Q: What are the target and the starting design, and how do they sit together?

A: The target is eukaryotic H/ACA ribonucleoprotein complex subunit 2: MTPNLCWFFLMSILNPKAYPCGNPELTVQIFELIEIAKAFGQIKKGANETTKSINRGIAGLVIIAVDSDPLEIVLHLPLLCEDKNIPYIFVNNKYLLGKACGVPRAVIACSIVTNLNENLNNQIKNIQNKIEKFLN

The starting design is a 90-residue minibinder: GILRKIIEELDEIIPYLKRMIKTLKKVLKYAKKKEKELKKSKGSKDKKRRIKRIRRLMKIYRQMKKNAKIMLRRAKKLKKIVKKLEKLLA

All structures and binding outcomes here come from computation rather than experiment.

The binder meets the target with two helices. Helix 1 runs from the target's P3, C6 and L10 along its helical stretch from L71 to D83, laying L24, V27 and A31 against the target's L75 and L79. Helix 2 brings a cluster of arginines to the target's E82, D83 and C-terminal end, then continues toward the target's A18, L14 and F9.

Q: What happens with R19A and R50L together?

A: The variant is predicted to bind much more weakly. On helix 1, binder R19 gives up its salt bridge with target E72. On helix 2, binder R50 donates hydrogen bonds to the backbone of target E82 and D83, whereas leucine can only rest against E82. Either loss could matter, and this pair does not separate them.

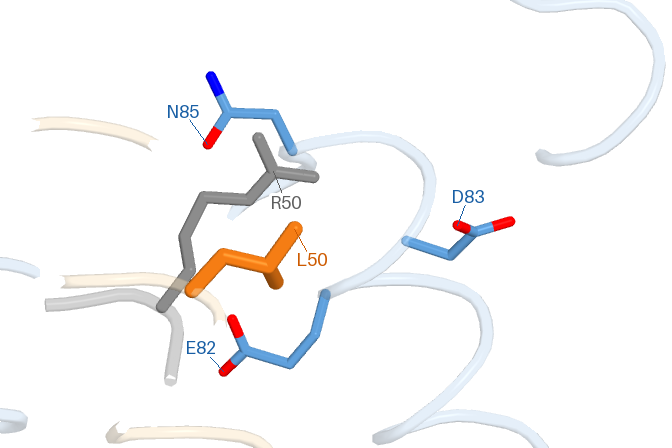
R50L beside target E82, D83 and N85, with the old side chain gray, the new one orange and target residues blue. Only one of the repeated predictions is pictured each time, with dashes for its possible hydrogen bonds; some don't hold up in repeat predictions, and the text doesn't count them.

Q: How does I54Q on helix 2 fare?

A: Predicted affinity is about the same. The isoleucine lies against target E82, while glutamine only grazes E82 and L79. Binder R53 gains a salt bridge with E82, which may offset the looser fit.

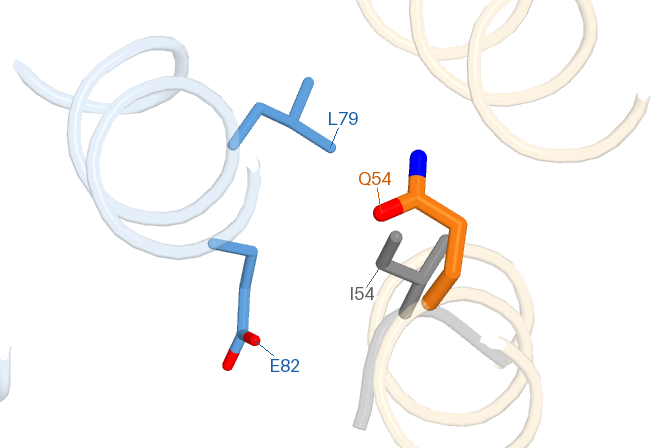
I54Q with target L79 and E82.

Q: What about K52R, on the same helix?

A: It is predicted to bind more tightly and becomes the working design. The lysine has no lasting contact, but arginine hydrogen-bonds to the backbone of the target's last residue, N136. Binder R53 also bonds to that backbone, and binder R49 to target N85. Arginine's longer reach and extra donor groups plausibly help hold the target's tail.

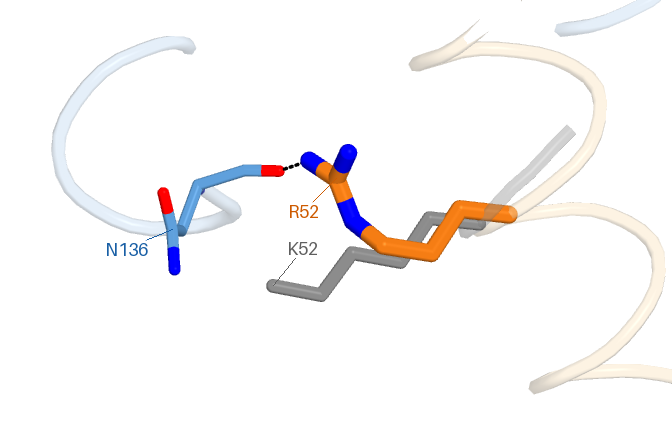
K52R with target N136.

Q: And R53K, next door?

A: This is computed to be strongly unfavorable. In the working design, binder R53 forms salt bridges with target E82 and E132, leans on L135, and hydrogen-bonds to the backbone of E132 and N136. Lysine keeps only the E132 bridge and some packing with E82, and binder R52 loses its hold on N136. Charge alone seems insufficient: arginine's flat guanidinium group can engage several acceptors at once.

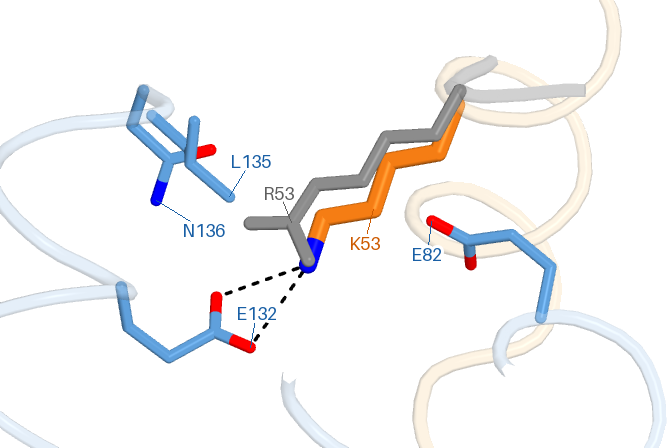
R53K with target E82, E132, L135 and N136.

Q: What do R49F and L57I do on helix 2?

A: They leave predicted binding essentially unchanged. Phenylalanine trades binder R49's links to target N85 and E132 for packing against N136. Isoleucine at 57 keeps target P78 and L79 and adds F90. Binder R52 and R53 lose some polar contacts with the tail, so gains and losses may cancel.

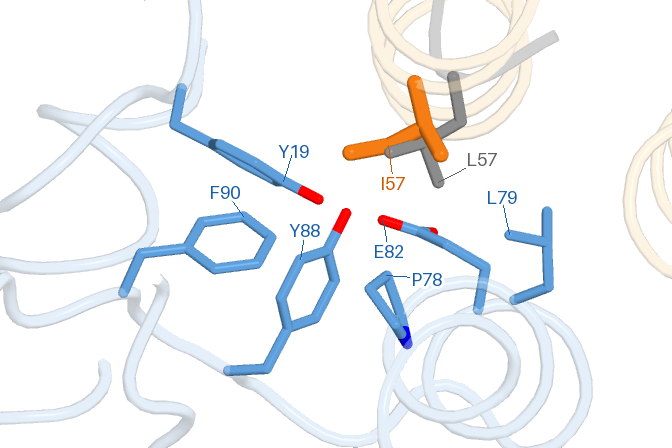
L57I with target Y19, P78, L79, E82, Y88 and F90.

Q: How about E9T, early in helix 1?

A: Predicted affinity hardly moves. In the working design, binder E9 rests against target L5, while the shorter threonine has no regular partner. This peripheral contact appears dispensable.

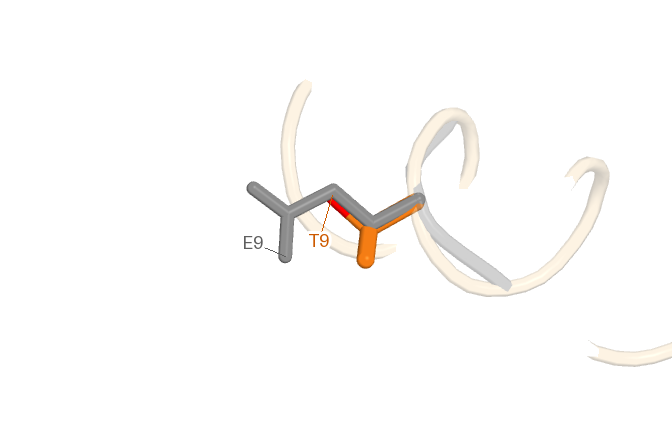
E9T, with the old binder laid onto the new pose and no target residue close enough to draw.

Q: And E9P combined with R50T?

A: The variant is predicted to bind worse. Proline leaves target L5 and just brushes M1. Threonine at 50 touches target E82 but makes neither of the arginine's backbone hydrogen bonds. That loss is a likely cause, though proline can also disturb a helix.

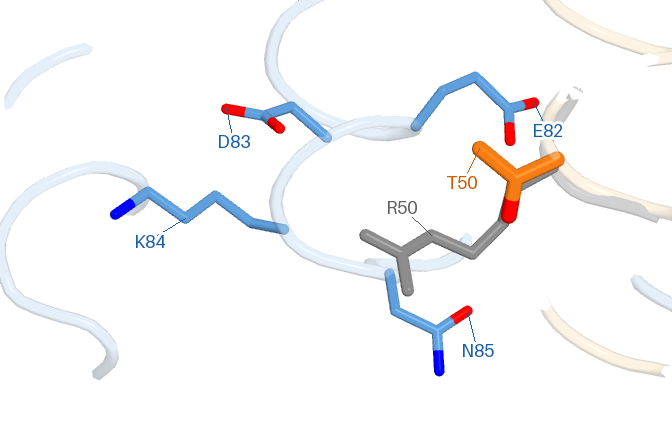
R50T with target E82, D83, K84 and N85.

Q: What comes of M20L, midway along helix 1?

A: The substitution is computed to be roughly neutral. Methionine lies against target E72, whereas leucine sits loosely among target L10, I13, L71, E72 and L75. Either nonpolar side chain seems adequate here.

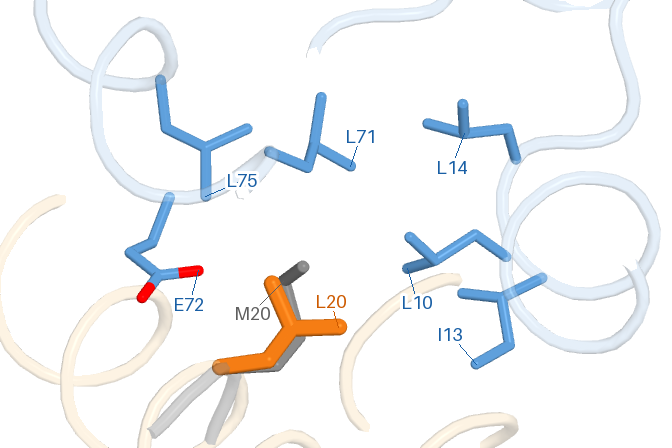
M20L with target L10, I13, L14, L71, E72 and L75.

Q: What is the effect of I54R with R56Q?

A: Together they are predicted to destabilize the complex. Arginine at 54 abandons packing with target L79 and E82 for a salt bridge to D83, while binder K34 loses its own bridge to D83. Glutamine at 56, also on helix 2, drops the hydrogen bond to target L135's backbone. The new charge may merely displace an existing partner, but neither substitution is isolated.

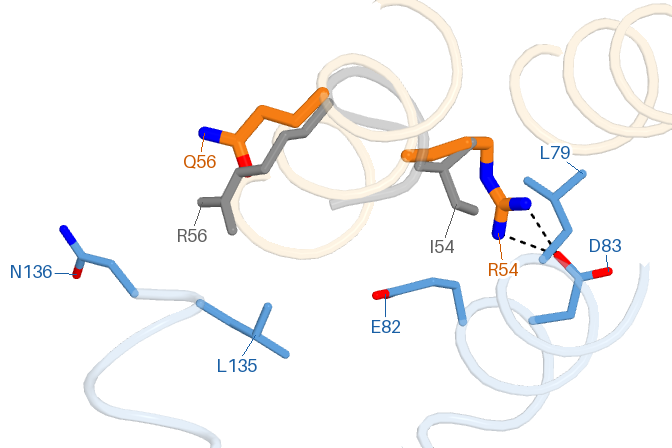
I54R and R56Q with target L79, E82, D83, L135 and N136.

Q: How does L24E on helix 1 turn out?

A: Predicted affinity is lower. The leucine nestles against target L75, which glutamate scarcely reaches. A carboxylate probably suits this greasy patch poorly, since it would have to shed water without gaining a polar partner.

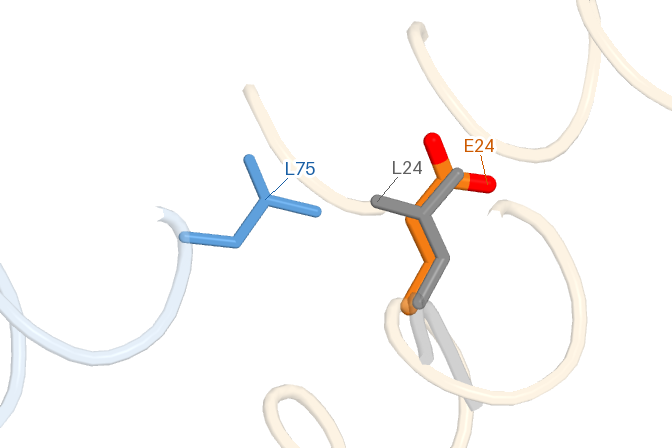
L24E with target L75.

Q: What about R56K and M64A, both on helix 2?

A: This pair is predicted to bind more weakly. Lysine fails to keep the arginine's hydrogen bond to target L135's backbone. In the working design, binder M64 only skims target I13, L71 and L75; alanine contacts L14 instead. Binder Y61 also loses touch with target Y19. The lost bond, the smaller side chain or both may be responsible.

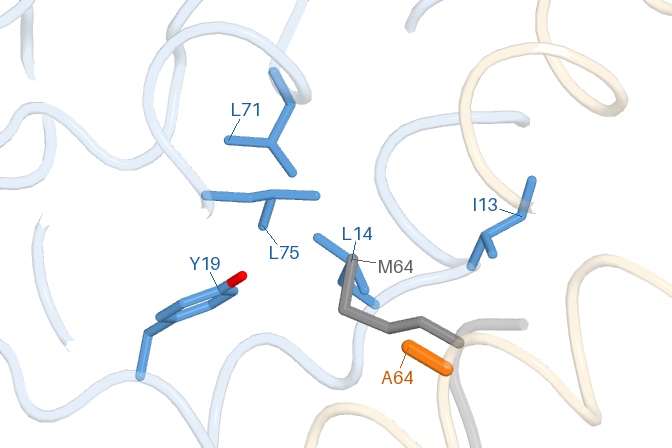
M64A with target I13, L14, Y19, L71 and L75.

Q: What does R50A do by itself?

A: It is computed to be unfavorable. Alanine loses the hydrogen bonds to the backbone of target E82 and D83, along with the contact to N85. Backbone carbonyls near the end of a helix often lack partners, so arginine plausibly caps them. Leucine and threonine miss these bonds too, consistent with their variants' weaker predicted binding.

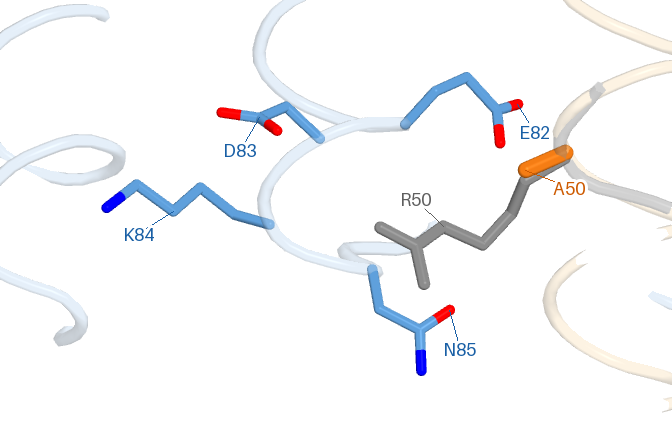
R50A with target E82, D83, K84 and N85.

Q: And R53K paired with M64E?

A: Predicted affinity is far lower. Lysine again loses the salt bridge to target E82 and the backbone bonds to E132 and N136. Glutamate at 64 lies against target Y19, bringing charge into largely nonpolar surroundings. R53K alone already gives a large predicted loss, so the glutamate's share is unclear.

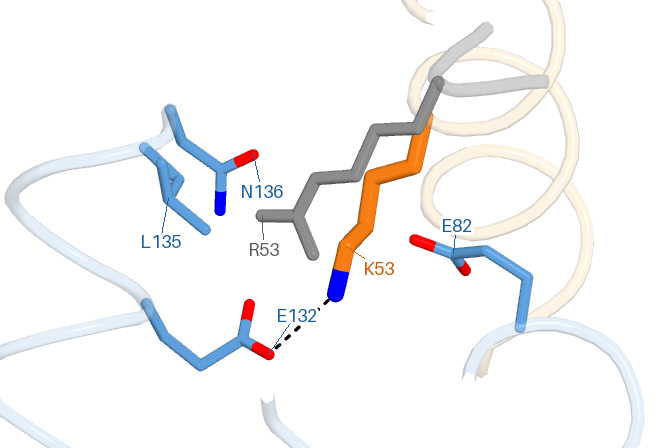
R53K with target E82, E132, L135 and N136.

Q: How do M20I and K45Y compare with the working design?

A: The variant is predicted to bind about equally well. Isoleucine at 20 keeps only a faint contact with target E72. On helix 2, binder K45 hardly reaches target N85, and tyrosine finds no stable partner. Neither original side chain looks essential.

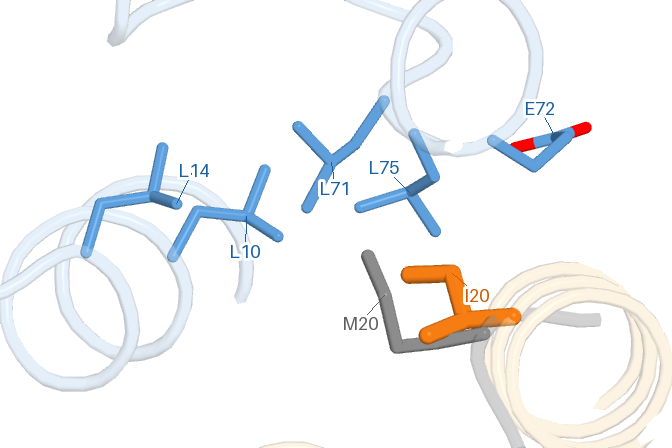
M20I with target L10, L14, L71, E72 and L75.

Q: What happens with L38F and M64F?

A: They are predicted to stabilize the complex, and this variant becomes the working design. Where binder M64 makes only glancing contacts, phenylalanine settles against target L14, Y19, L71 and L75, and binder N67 hydrogen-bonds to target I13's backbone. On helix 1, position 38 goes from no consistent contact to brushing target E82 and D83. The broad ring filling a hydrophobic hollow at 64 is the likelier explanation, though no variant tests it alone.

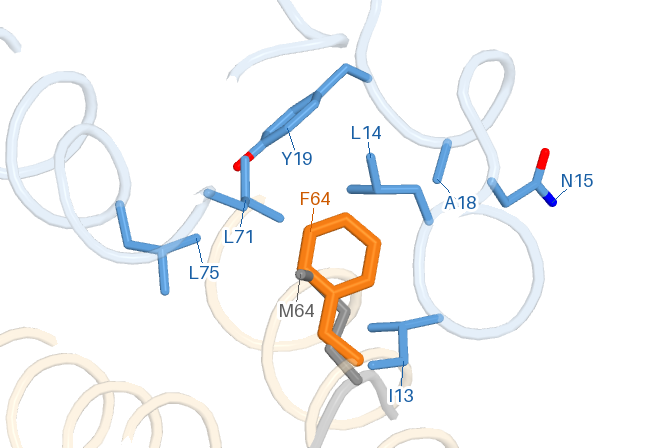
M64F with target I13, L14, N15, A18, Y19, L71 and L75.

Q: What about R53K together with M71R?

A: The combination is predicted to bind far worse. Lysine keeps the salt bridge to target E132 but loses the backbone bonds to E132 and N136, and binder R52 and R56 also release the tail. Farther along helix 2, arginine at 71 retains target F9 and exchanges packing with target I13 for a hydrogen bond to S12. R53K could account for the drop, leaving M71R's effect uncertain.

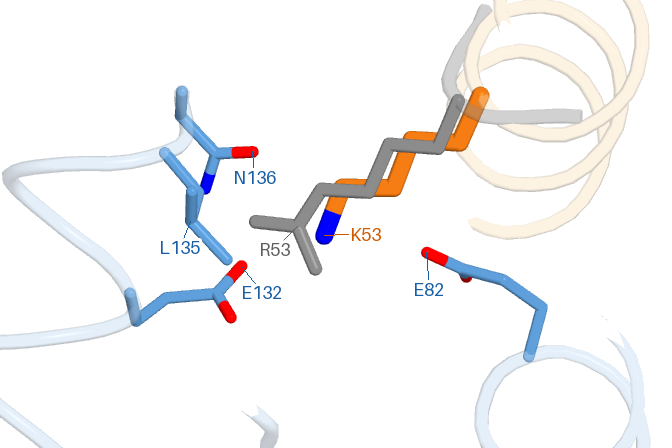
R53K with target E82, E132, L135 and N136.

Q: And V27L with K34L, on helix 1?

A: There is no clear change in predicted affinity. Leucine at 27 meets the same target residues as valine: L75, H76 and L79. Leucine at 34 gives up the salt bridge to target D83 but lies against both D83 and L79, so nonpolar contact may compensate.

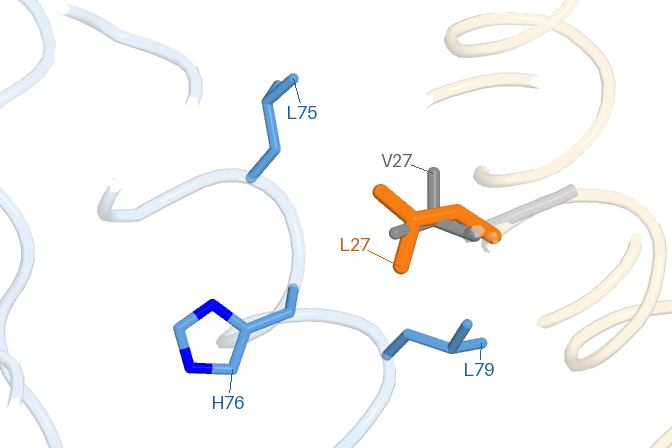
V27L with target L75, H76 and L79.

Q: Which design comes out best overall?

A: The one carrying L38F, K52R and M64F. It is predicted to bind far better than the starting design, and its interface is modelled with confidence.

Its sequence is: GILRKIIEELDEIIPYLKRMIKTLKKVLKYAKKKEKEFKKSKGSKDKKRRIRRIRRLMKIYRQFKKNAKIMLRRAKKLKKIVKKLEKLLA

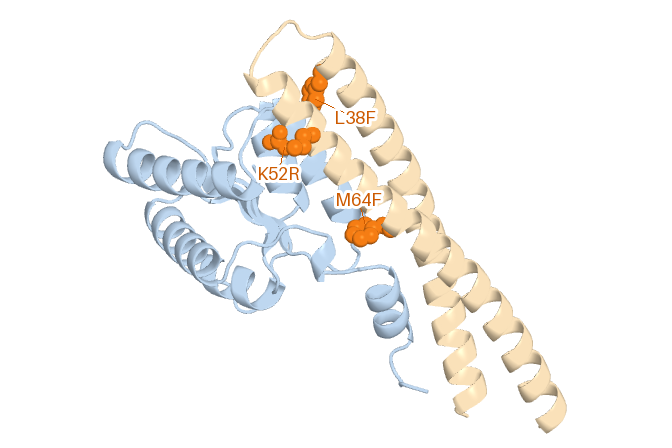
The whole final complex, with the target pale blue, the binder pale orange and side chains that differ from the start as orange spheres.

Q: What does this target want from a binder?

A: The predictions favor arginines that reach the target's acidic side chains and exposed backbone. Binder R53 is the clearest case, engaging the target from E82 to the tail. Binder R50 serves the backbone of target E82 and D83, and R52 that of N136. Binder R19 and R56 look worth keeping, though they change only in paired substitutions.

They also favor nonpolar cover for the target's hydrophobic face: leucine at binder 24 against target L75, valine or leucine at 27 near L79, and probably an aromatic ring at 64 among target L14, Y19, L71 and L75. Binder positions 9, 20, 45 and 54 tolerate at least some change.

The changes to avoid, on these predictions, are lysine at binder 53, side chains at 50 that cannot make its backbone hydrogen bonds, and a negative charge at 24.